# Tuning a minibinder against a UPF0033 domain protein

The target is a UPF0033 domain-containing protein from Alcanivoracaceae, and the binder is a designed protein of 78 residues.

Target sequence: MNEVIRMTKHQMSEHKVDLHVDASTLQCPLPLLKTRQALRQLRAGQLLEVIATDTGSANDIPAYLRQSCHALVRMGESKGCYYFVIRCGTQEP

Starting binder: SEEEVELELSERSRRLARRFGARFLLVRRRDGRYLRIRVRERHRGLNREYNVPIKSEEEARYIARLFLEMLVEDAERQ

In silico complex, binder last:
């Protein structure tokens, strides 16, 4: 259970993220495309945060990540916004 | 009322679009301009279509490049 301190420090992330992608208001397939592009720019171990509002993206981004070298560290939903914190994996061919 | 014009692509992008059965069209509608992306699904024969609002043809070419790069990456994973 979250104590008050965690609530006041934002539920969005307890970790420093290396890159933030705001894909809010973008329609499919843009949120996924921007996520994939951002991950190609990161090094293994770095963290990406993505914000999206498109309901298709709530399914597409996790589905892509499950088939990728990247790890979904945290996912959340609040007031029509979806948040994803992704750890960049070792890029492979 | 609705006009469709093929988006001009680089030679490499045209080759990739042909390879994947993808088409990129500029569409002018009453509420603005759109990039229309049509791609053939290999199974079940379904075609997928996206209509993405754009502000310029340059933006459309950028989005088309990202989409094609995704298709290449997915194909290499198979």
């Amino acid at each position: 259970m979250n104590e008050v301190i965690r609530m006041t420090k934002h539920q969005m992330s307890e970790h420093k993220v290396d890159l933030h992608v705001d894909a809010s208001t973008l329609q499919c397939p843009l949120p996924l495309l921007k996520t994939r592009q951002a991950l190609r720019q990161l090094r293994a171990g770095q963290l990406l945060e993505v914000i999206a509002t498109d309901t298709g993206s709530a399914n597409d981004i996790p589905a892509y990540l499950r088939q990728s070298c990247h790890a979904l560290v945290r996912m959340g939903e609040s007031k029509g916004c979806y948040y994803f914190v992704i750890r960049c994996g070792t890029q492979e061919p | 009322s609705e006009e469709e014009v093929e988006l001009e692509l680089s030679e490499r992008s045209r080759r990739l679009a042909r390879r994947f059965g993808a088409r990129f069209l500029l569409v002018r509608r009453r509420d603005g301009r759109y990039l229309r992306i049509r791609v053939r699904e290999r199974h079940r024969g379904l075609n997928r279509e996206y209509n993405v609002p754009i502000k310029s043809e340059e933006e459309a070419r950028y989005i088309a490049r990202l989409f094609l790069e995704m298709l290449v990456e997915d194909a290499e994973r198979q």

The site on the target runs from a loop bearing Cys28 and Pro29 into a helix that presents Leu30, Leu33, Arg36 and Gln37. The starting binder covers it with its fourth strand and second helix. All structures and effects described here come from computation, and none from experiment.

Each mutant is compared with the parent sequence, the best design up to that point, and replaces it only by ranking higher.

## The binder's fourth strand and the end of its second helix

The first edit, p.Tyr50Leu, replaces a binder tyrosine that lies against target Cys28 and Pro29. Our calculations indicate that it disfavors complex formation. The mutant cannot be placed reliably on the target, so its contacts are unknown. Aromatic rings often stack well on proline, and leucine may be a poor substitute for that flat surface here.

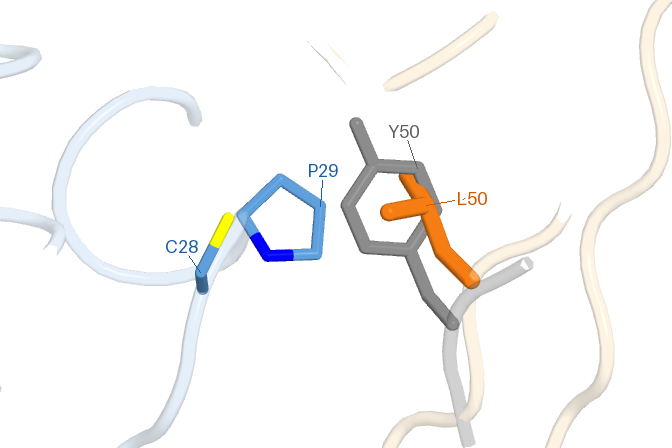
The p.Tyr50Leu edit beside target Cys28 and Pro29, with the old side chain in gray, the new one in orange and target residues in blue. Each close-up shows one of several predicted models, with close polar atoms joined by dashes; the text counts only contacts that most of the models share.

On the binder's second helix, p.Arg77Gln removes a positive charge that sits close to another, target Arg36. The edit seems to leave predicted affinity intact. Gln77 finds no lasting partner, while binder Arg44 now meets target Gln67 and binder Pro53 meets target Gln27. Any repulsion between the arginines probably costs little, and the parent sequence keeps Arg77.

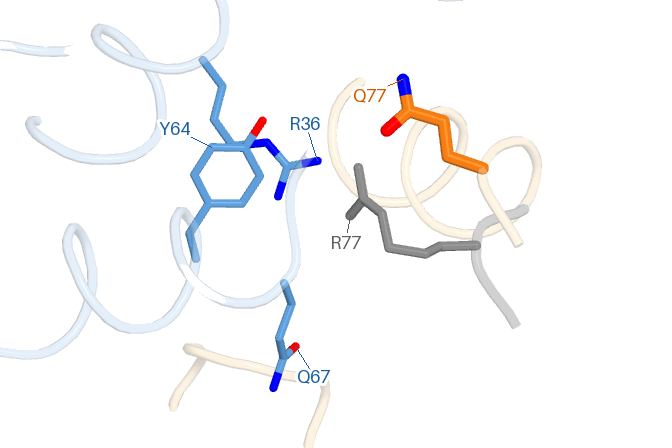
The p.Arg77Gln edit, with target Arg36, Tyr64 and Gln67.

The next mutant combines p.Tyr50Arg, over target Cys28 and Pro29, with p.Phe67Tyr, at a binder ring that touches target Pro29 and Leu33. Compared with the parent sequence, it shows a loss of predicted affinity. No dependable binding arrangement emerges. Both edits bring polar groups to a largely nonpolar patch, and either could be responsible.

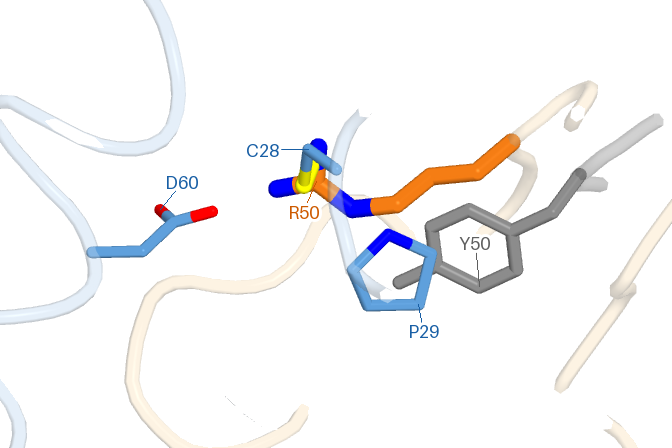
The p.Tyr50Arg edit, with target Cys28, Pro29 and Asp60.

Back on the strand, p.Val52Thr changes a binder residue that rests on target Leu30. The calculations indicate that this edit favors complex formation. Thr52 lies against target Pro29 instead, binder Ile37 joins it there, and binder Pro53 reaches target Gln27, although the hydrogen bond from binder Tyr62 to target Gln37 is lost. Threonine keeps the branched shape that suits a strand, and its hydroxyl shows no hydrogen bond to the target, so the benefit may come from a better seating on the loop. This mutant becomes the parent sequence.

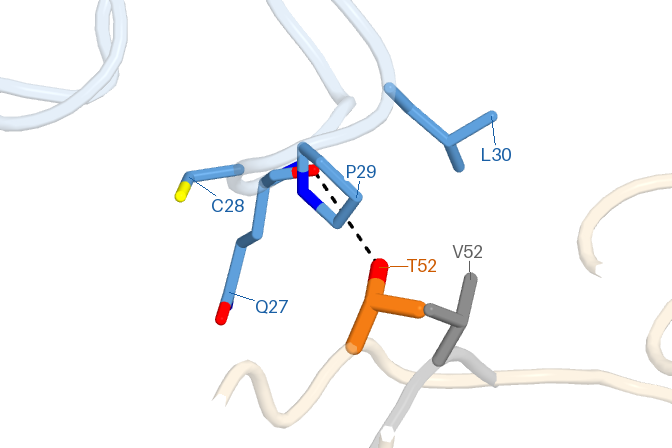
The p.Val52Thr edit, with target Gln27, Cys28, Pro29 and Leu30.

## Across the target's Pro29 loop and Arg36 helix

The edits p.Pro53Arg and p.Leu66Gln come together. In the parent sequence, binder Pro53 touches target Gln27, while binder Leu66 only grazes target Leu33 and Gln37. The pair seems to diminish predicted affinity sharply. With the mutant's placement uncertain, this result cannot separate the effect of a long, charged residue on the strand from that of a more polar helix face.

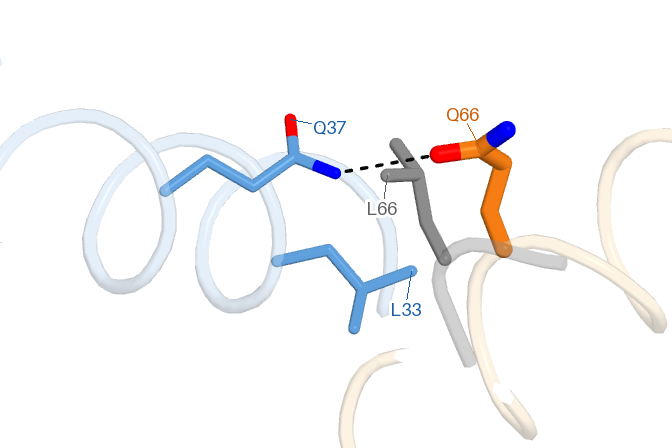
The p.Leu66Gln edit, with target Leu33 and Gln37.

With p.Tyr50Ser, the binder's ring over target Cys28 and Pro29 gives way to a very small side chain. Relative to the parent sequence, the mutant shows a large loss of predicted affinity. Again the modelling settles on no trustworthy complex. At this stage, the interface appears to depend on the surface that the tyrosine supplies.

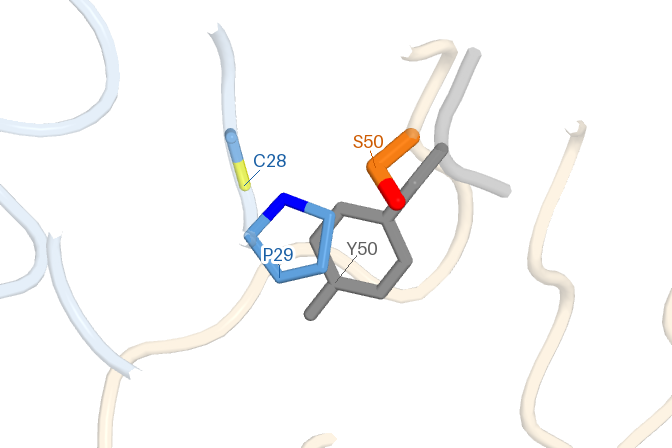
The p.Tyr50Ser edit, with target Cys28 and Pro29.

Binder Glu73 and Asp74 each form a salt bridge with target Arg36, and the next mutant carries p.Glu73Ile and p.Asp74Glu. Our calculations indicate that the combination strongly disfavors complex formation. Its binding geometry is unresolved. Isoleucine cannot pair with arginine, whereas glutamate keeps the charge of aspartate at greater length. That makes position 73 the likelier cause, though the edits are not separated.

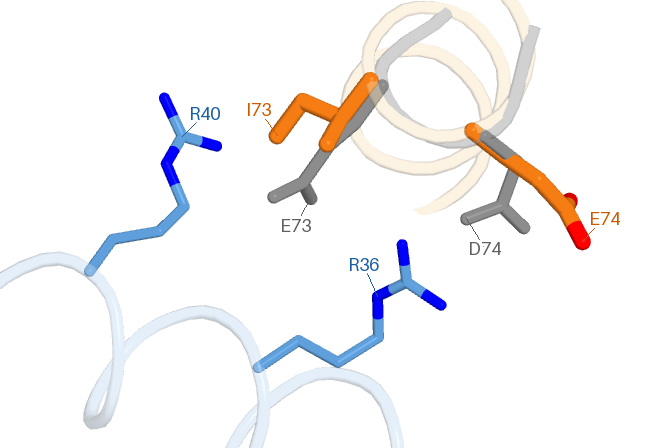
The p.Glu73Ile and p.Asp74Glu edits laid onto the parent's pose, with target Arg36 and Arg40.

Now p.Pro53Arg is tried alone, replacing the binder proline next to target Gln27. It seems to diminish predicted affinity greatly. The model again fails to position the binder with confidence. This edit is therefore enough to account for the earlier result with p.Leu66Gln, whose own effect remains unknown. The bulk or positive charge of arginine may be at fault, but no contacts are available to show how.

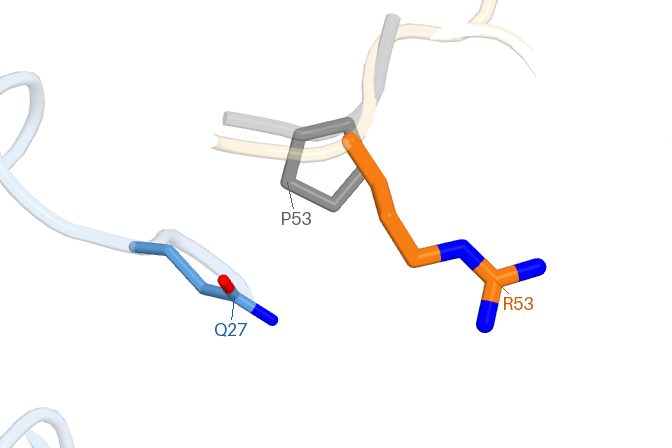
The p.Pro53Arg edit laid onto the parent's pose, with target Gln27.

## The contact face of the binder's second helix

The following mutant pairs p.Phe67Met with p.Asp74Gln. Binder Phe67 sits against target Pro29 and Leu33, and binder Asp74 is salt-bridged to target Arg36. In comparison to the parent sequence, the mutant shows a large gain in predicted affinity.

Met67 contacts target Leu33, and Gln74 just brushes target Tyr64. Nearby, binder Tyr62 recovers its hydrogen bond to target Gln37, binder Leu66 settles against target Leu33, and binder Met70 reaches target Leu32. A flexible methionine may let the helix fit more closely than a rigid ring does, but neither edit can be credited alone. The salt bridge from position 74 is evidently dispensable in this setting. Both edits pass into the parent sequence.

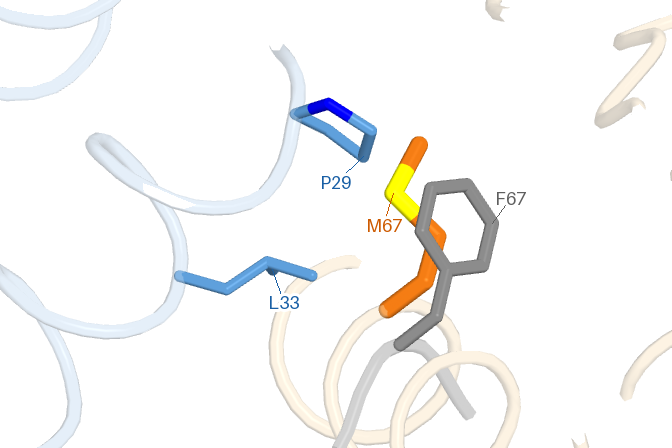
The p.Phe67Met edit, with target Pro29 and Leu33.

In this parent, binder Glu69 forms a salt bridge and a backbone hydrogen bond with target Arg36. Binder Glu73 also pairs with that arginine and hydrogen bonds to target Tyr64. The edits p.Glu69Tyr and p.Glu73Asn change both acids, and our calculations indicate that together they strongly disfavor complex formation. No reliable complex is obtained. Neither replacement is charged, so the likely cost is leaving target Arg36 without its acidic partners.

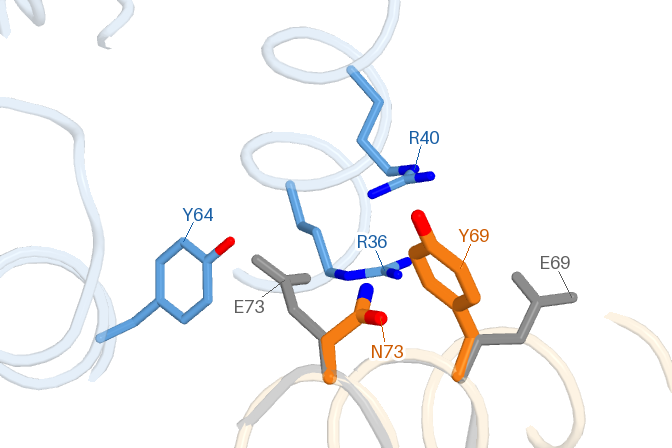
The p.Glu69Tyr and p.Glu73Asn edits laid onto the parent's pose, with target Arg36, Arg40 and Tyr64.

The single edit p.Glu73Lys reverses the charge of the binder residue that links target Arg36 and Tyr64. It seems to diminish predicted affinity severely. The binder adopts a different pose, in which Lys73 has no persistent contact with the target. Lysine would be expected to repel the arginine that glutamate attracts. All the mutants lacking Glu73 fare badly, and this one isolates the position.

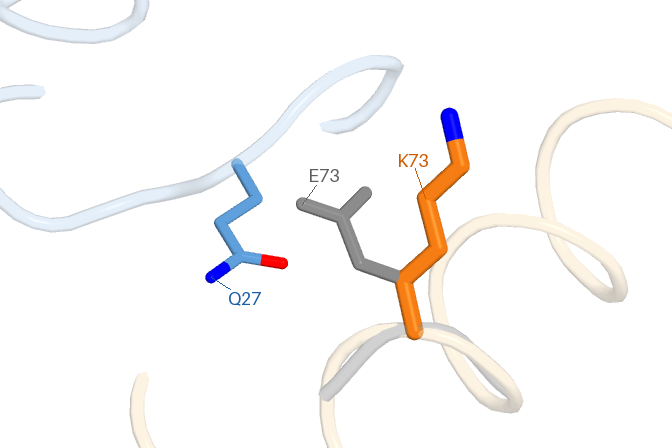
The p.Glu73Lys edit, with the parent binder laid onto the mutant's pose and target Gln27 drawn.

Earlier in the helix, p.Ile63Val trims one carbon from a binder side chain resting on target Leu30. Against the parent sequence, the mutant shows essentially no change in predicted affinity. Val63 keeps the same contact, suggesting that either branched, nonpolar residue covers this leucine adequately. Ile63 stays.

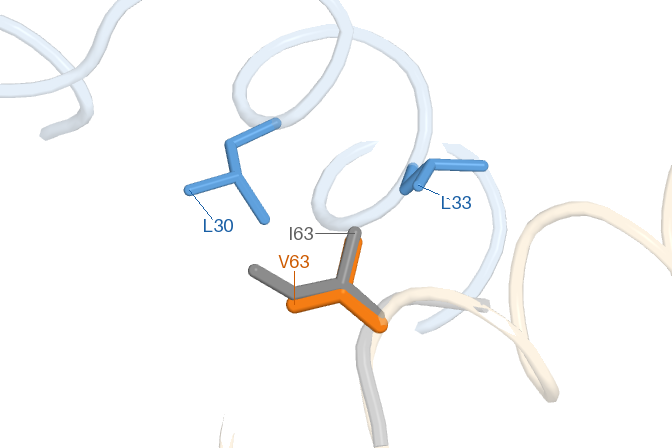
The p.Ile63Val edit, with target Leu30 and Leu33.

The edit p.Gln74Met revisits the binder position that makes only glancing contact with target Tyr64. The calculations indicate that it favors complex formation. Met74 nestles against target Tyr64 and Gln67, plausibly because its nonpolar side chain suits the tyrosine ring better than an amide does.

A binder loop also engages: Arg44 and Gly45 form backbone hydrogen bonds with target Gln67 and Asn59, respectively, and binder Leu46 leans on target Asp60. Binder Met70 loses contact with target Leu33, but overall the interface spreads across the target's helix from Asn59 to Gln67. This mutant is the new parent sequence.

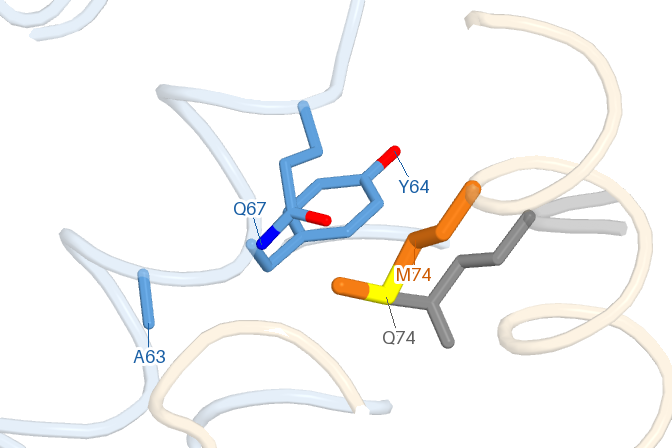
The p.Gln74Met edit, with target Ala63, Tyr64 and Gln67.

## Around target Gln27, Cys28 and Pro29

The edit p.Tyr50Ser is now made in this parent, where binder Tyr50 touches target Cys28, Pro29 and Asp60 and hydrogen bonds to the aspartate. It seems to leave predicted affinity intact. Ser50 retains only the contact with target Cys28. The same edit was very costly before, so the interface built up since then probably holds the binder in place without the ring. An edit's effect can depend heavily on the rest of the sequence. With no gain from serine, Tyr50 is kept.

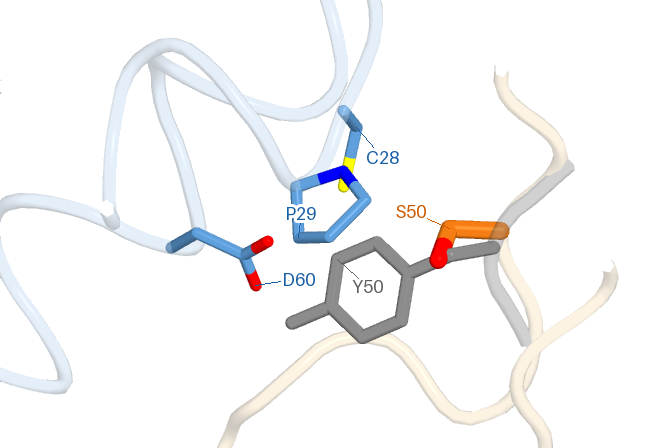
The p.Tyr50Ser edit, with target Cys28, Pro29 and Asp60.

Next, p.Pro53Glu puts an acid in place of the binder proline that touches target Gln27. Compared with the parent sequence, the mutant shows about the same predicted affinity. Glu53 makes a backbone hydrogen bond with target Gln27, and binder Thr52 also hydrogen bonds to that glutamine, while binder Met67 loses contact with target Pro29. These changes may offset one another. Proline is thus not essential here, although the contrast with arginine could reflect either charge or the changed parent. Pro53 remains.

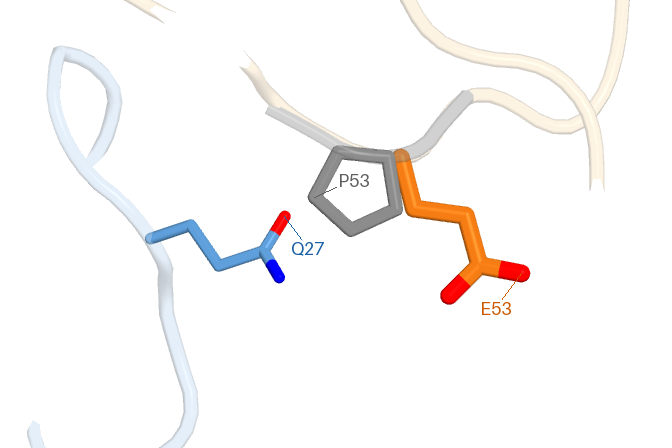
The p.Pro53Glu edit, with target Gln27.

Another mutant joins p.Val5Ser, on the binder's first strand and without steady target contact, to p.Met67Tyr, at a binder methionine now lying on target Pro29. Our calculations indicate that the pair disfavors complex formation.

Ser5 stays clear of the target, and Tyr67 touches target Pro29 and Leu33. Binder Thr52 gains contacts with target Gln27 and Leu30 and a hydrogen bond to the backbone of target Cys28. However, binder Ile37 leaves target Pro29, and binder Arg44 and Gly45 lose their backbone hydrogen bonds to the target. The larger ring may shift the binder away from those partners, though serine could also weaken the binder's own strand. Neither edit is kept.

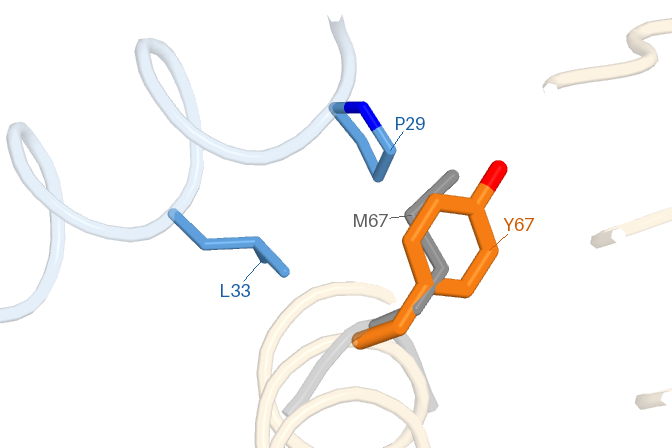
The p.Met67Tyr edit, with target Pro29 and Leu33.

## The whole interface

The best design carries p.Val52Thr, p.Phe67Met and p.Asp74Met, the last reached by way of glutamine. It ranks far above the starting binder, and its interface is predicted with confidence.

Best sequence: SEEEVELELSERSRRLARRFGARFLLVRRRDGRYLRIRVRERHRGLNREYNTPIKSEEEARYIARLMLEMLVEMAERQ

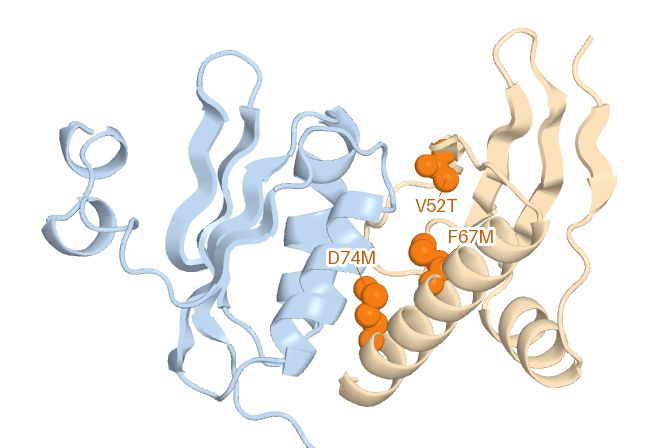
The final complex, with the target in pale blue, the binder in pale orange and the side chains that differ from the start as orange spheres.

## What this target wants from a binder

The predictions favor an acidic residue at binder position 73, where glutamate links target Arg36 and Tyr64. Next to it, at 74, they prefer methionine to glutamine against target Tyr64 and Gln67. That choice comes with added contacts from the binder's loop at 44 to 46.

Target Pro29, Leu30, Leu32 and Leu33 are covered by nonpolar side chains: isoleucine or valine at binder position 63, leucine at 66, and methionine at 67 and 70. Of these, the support for Met67 comes from paired edits, and alternatives to Met70 are untested. On the strand, the models favor threonine over valine at 52. Tyrosine is the safest choice at 50, although it matters less once the interface is broader, and position 53 accepts proline or glutamate in the best design.

The predictions argue against a positive charge at 73, stripping the acids from around target Arg36, and arginine at 53. Tyrosine at 67 also deserves caution, since both mutants carrying it rank lower, though each has a second edit.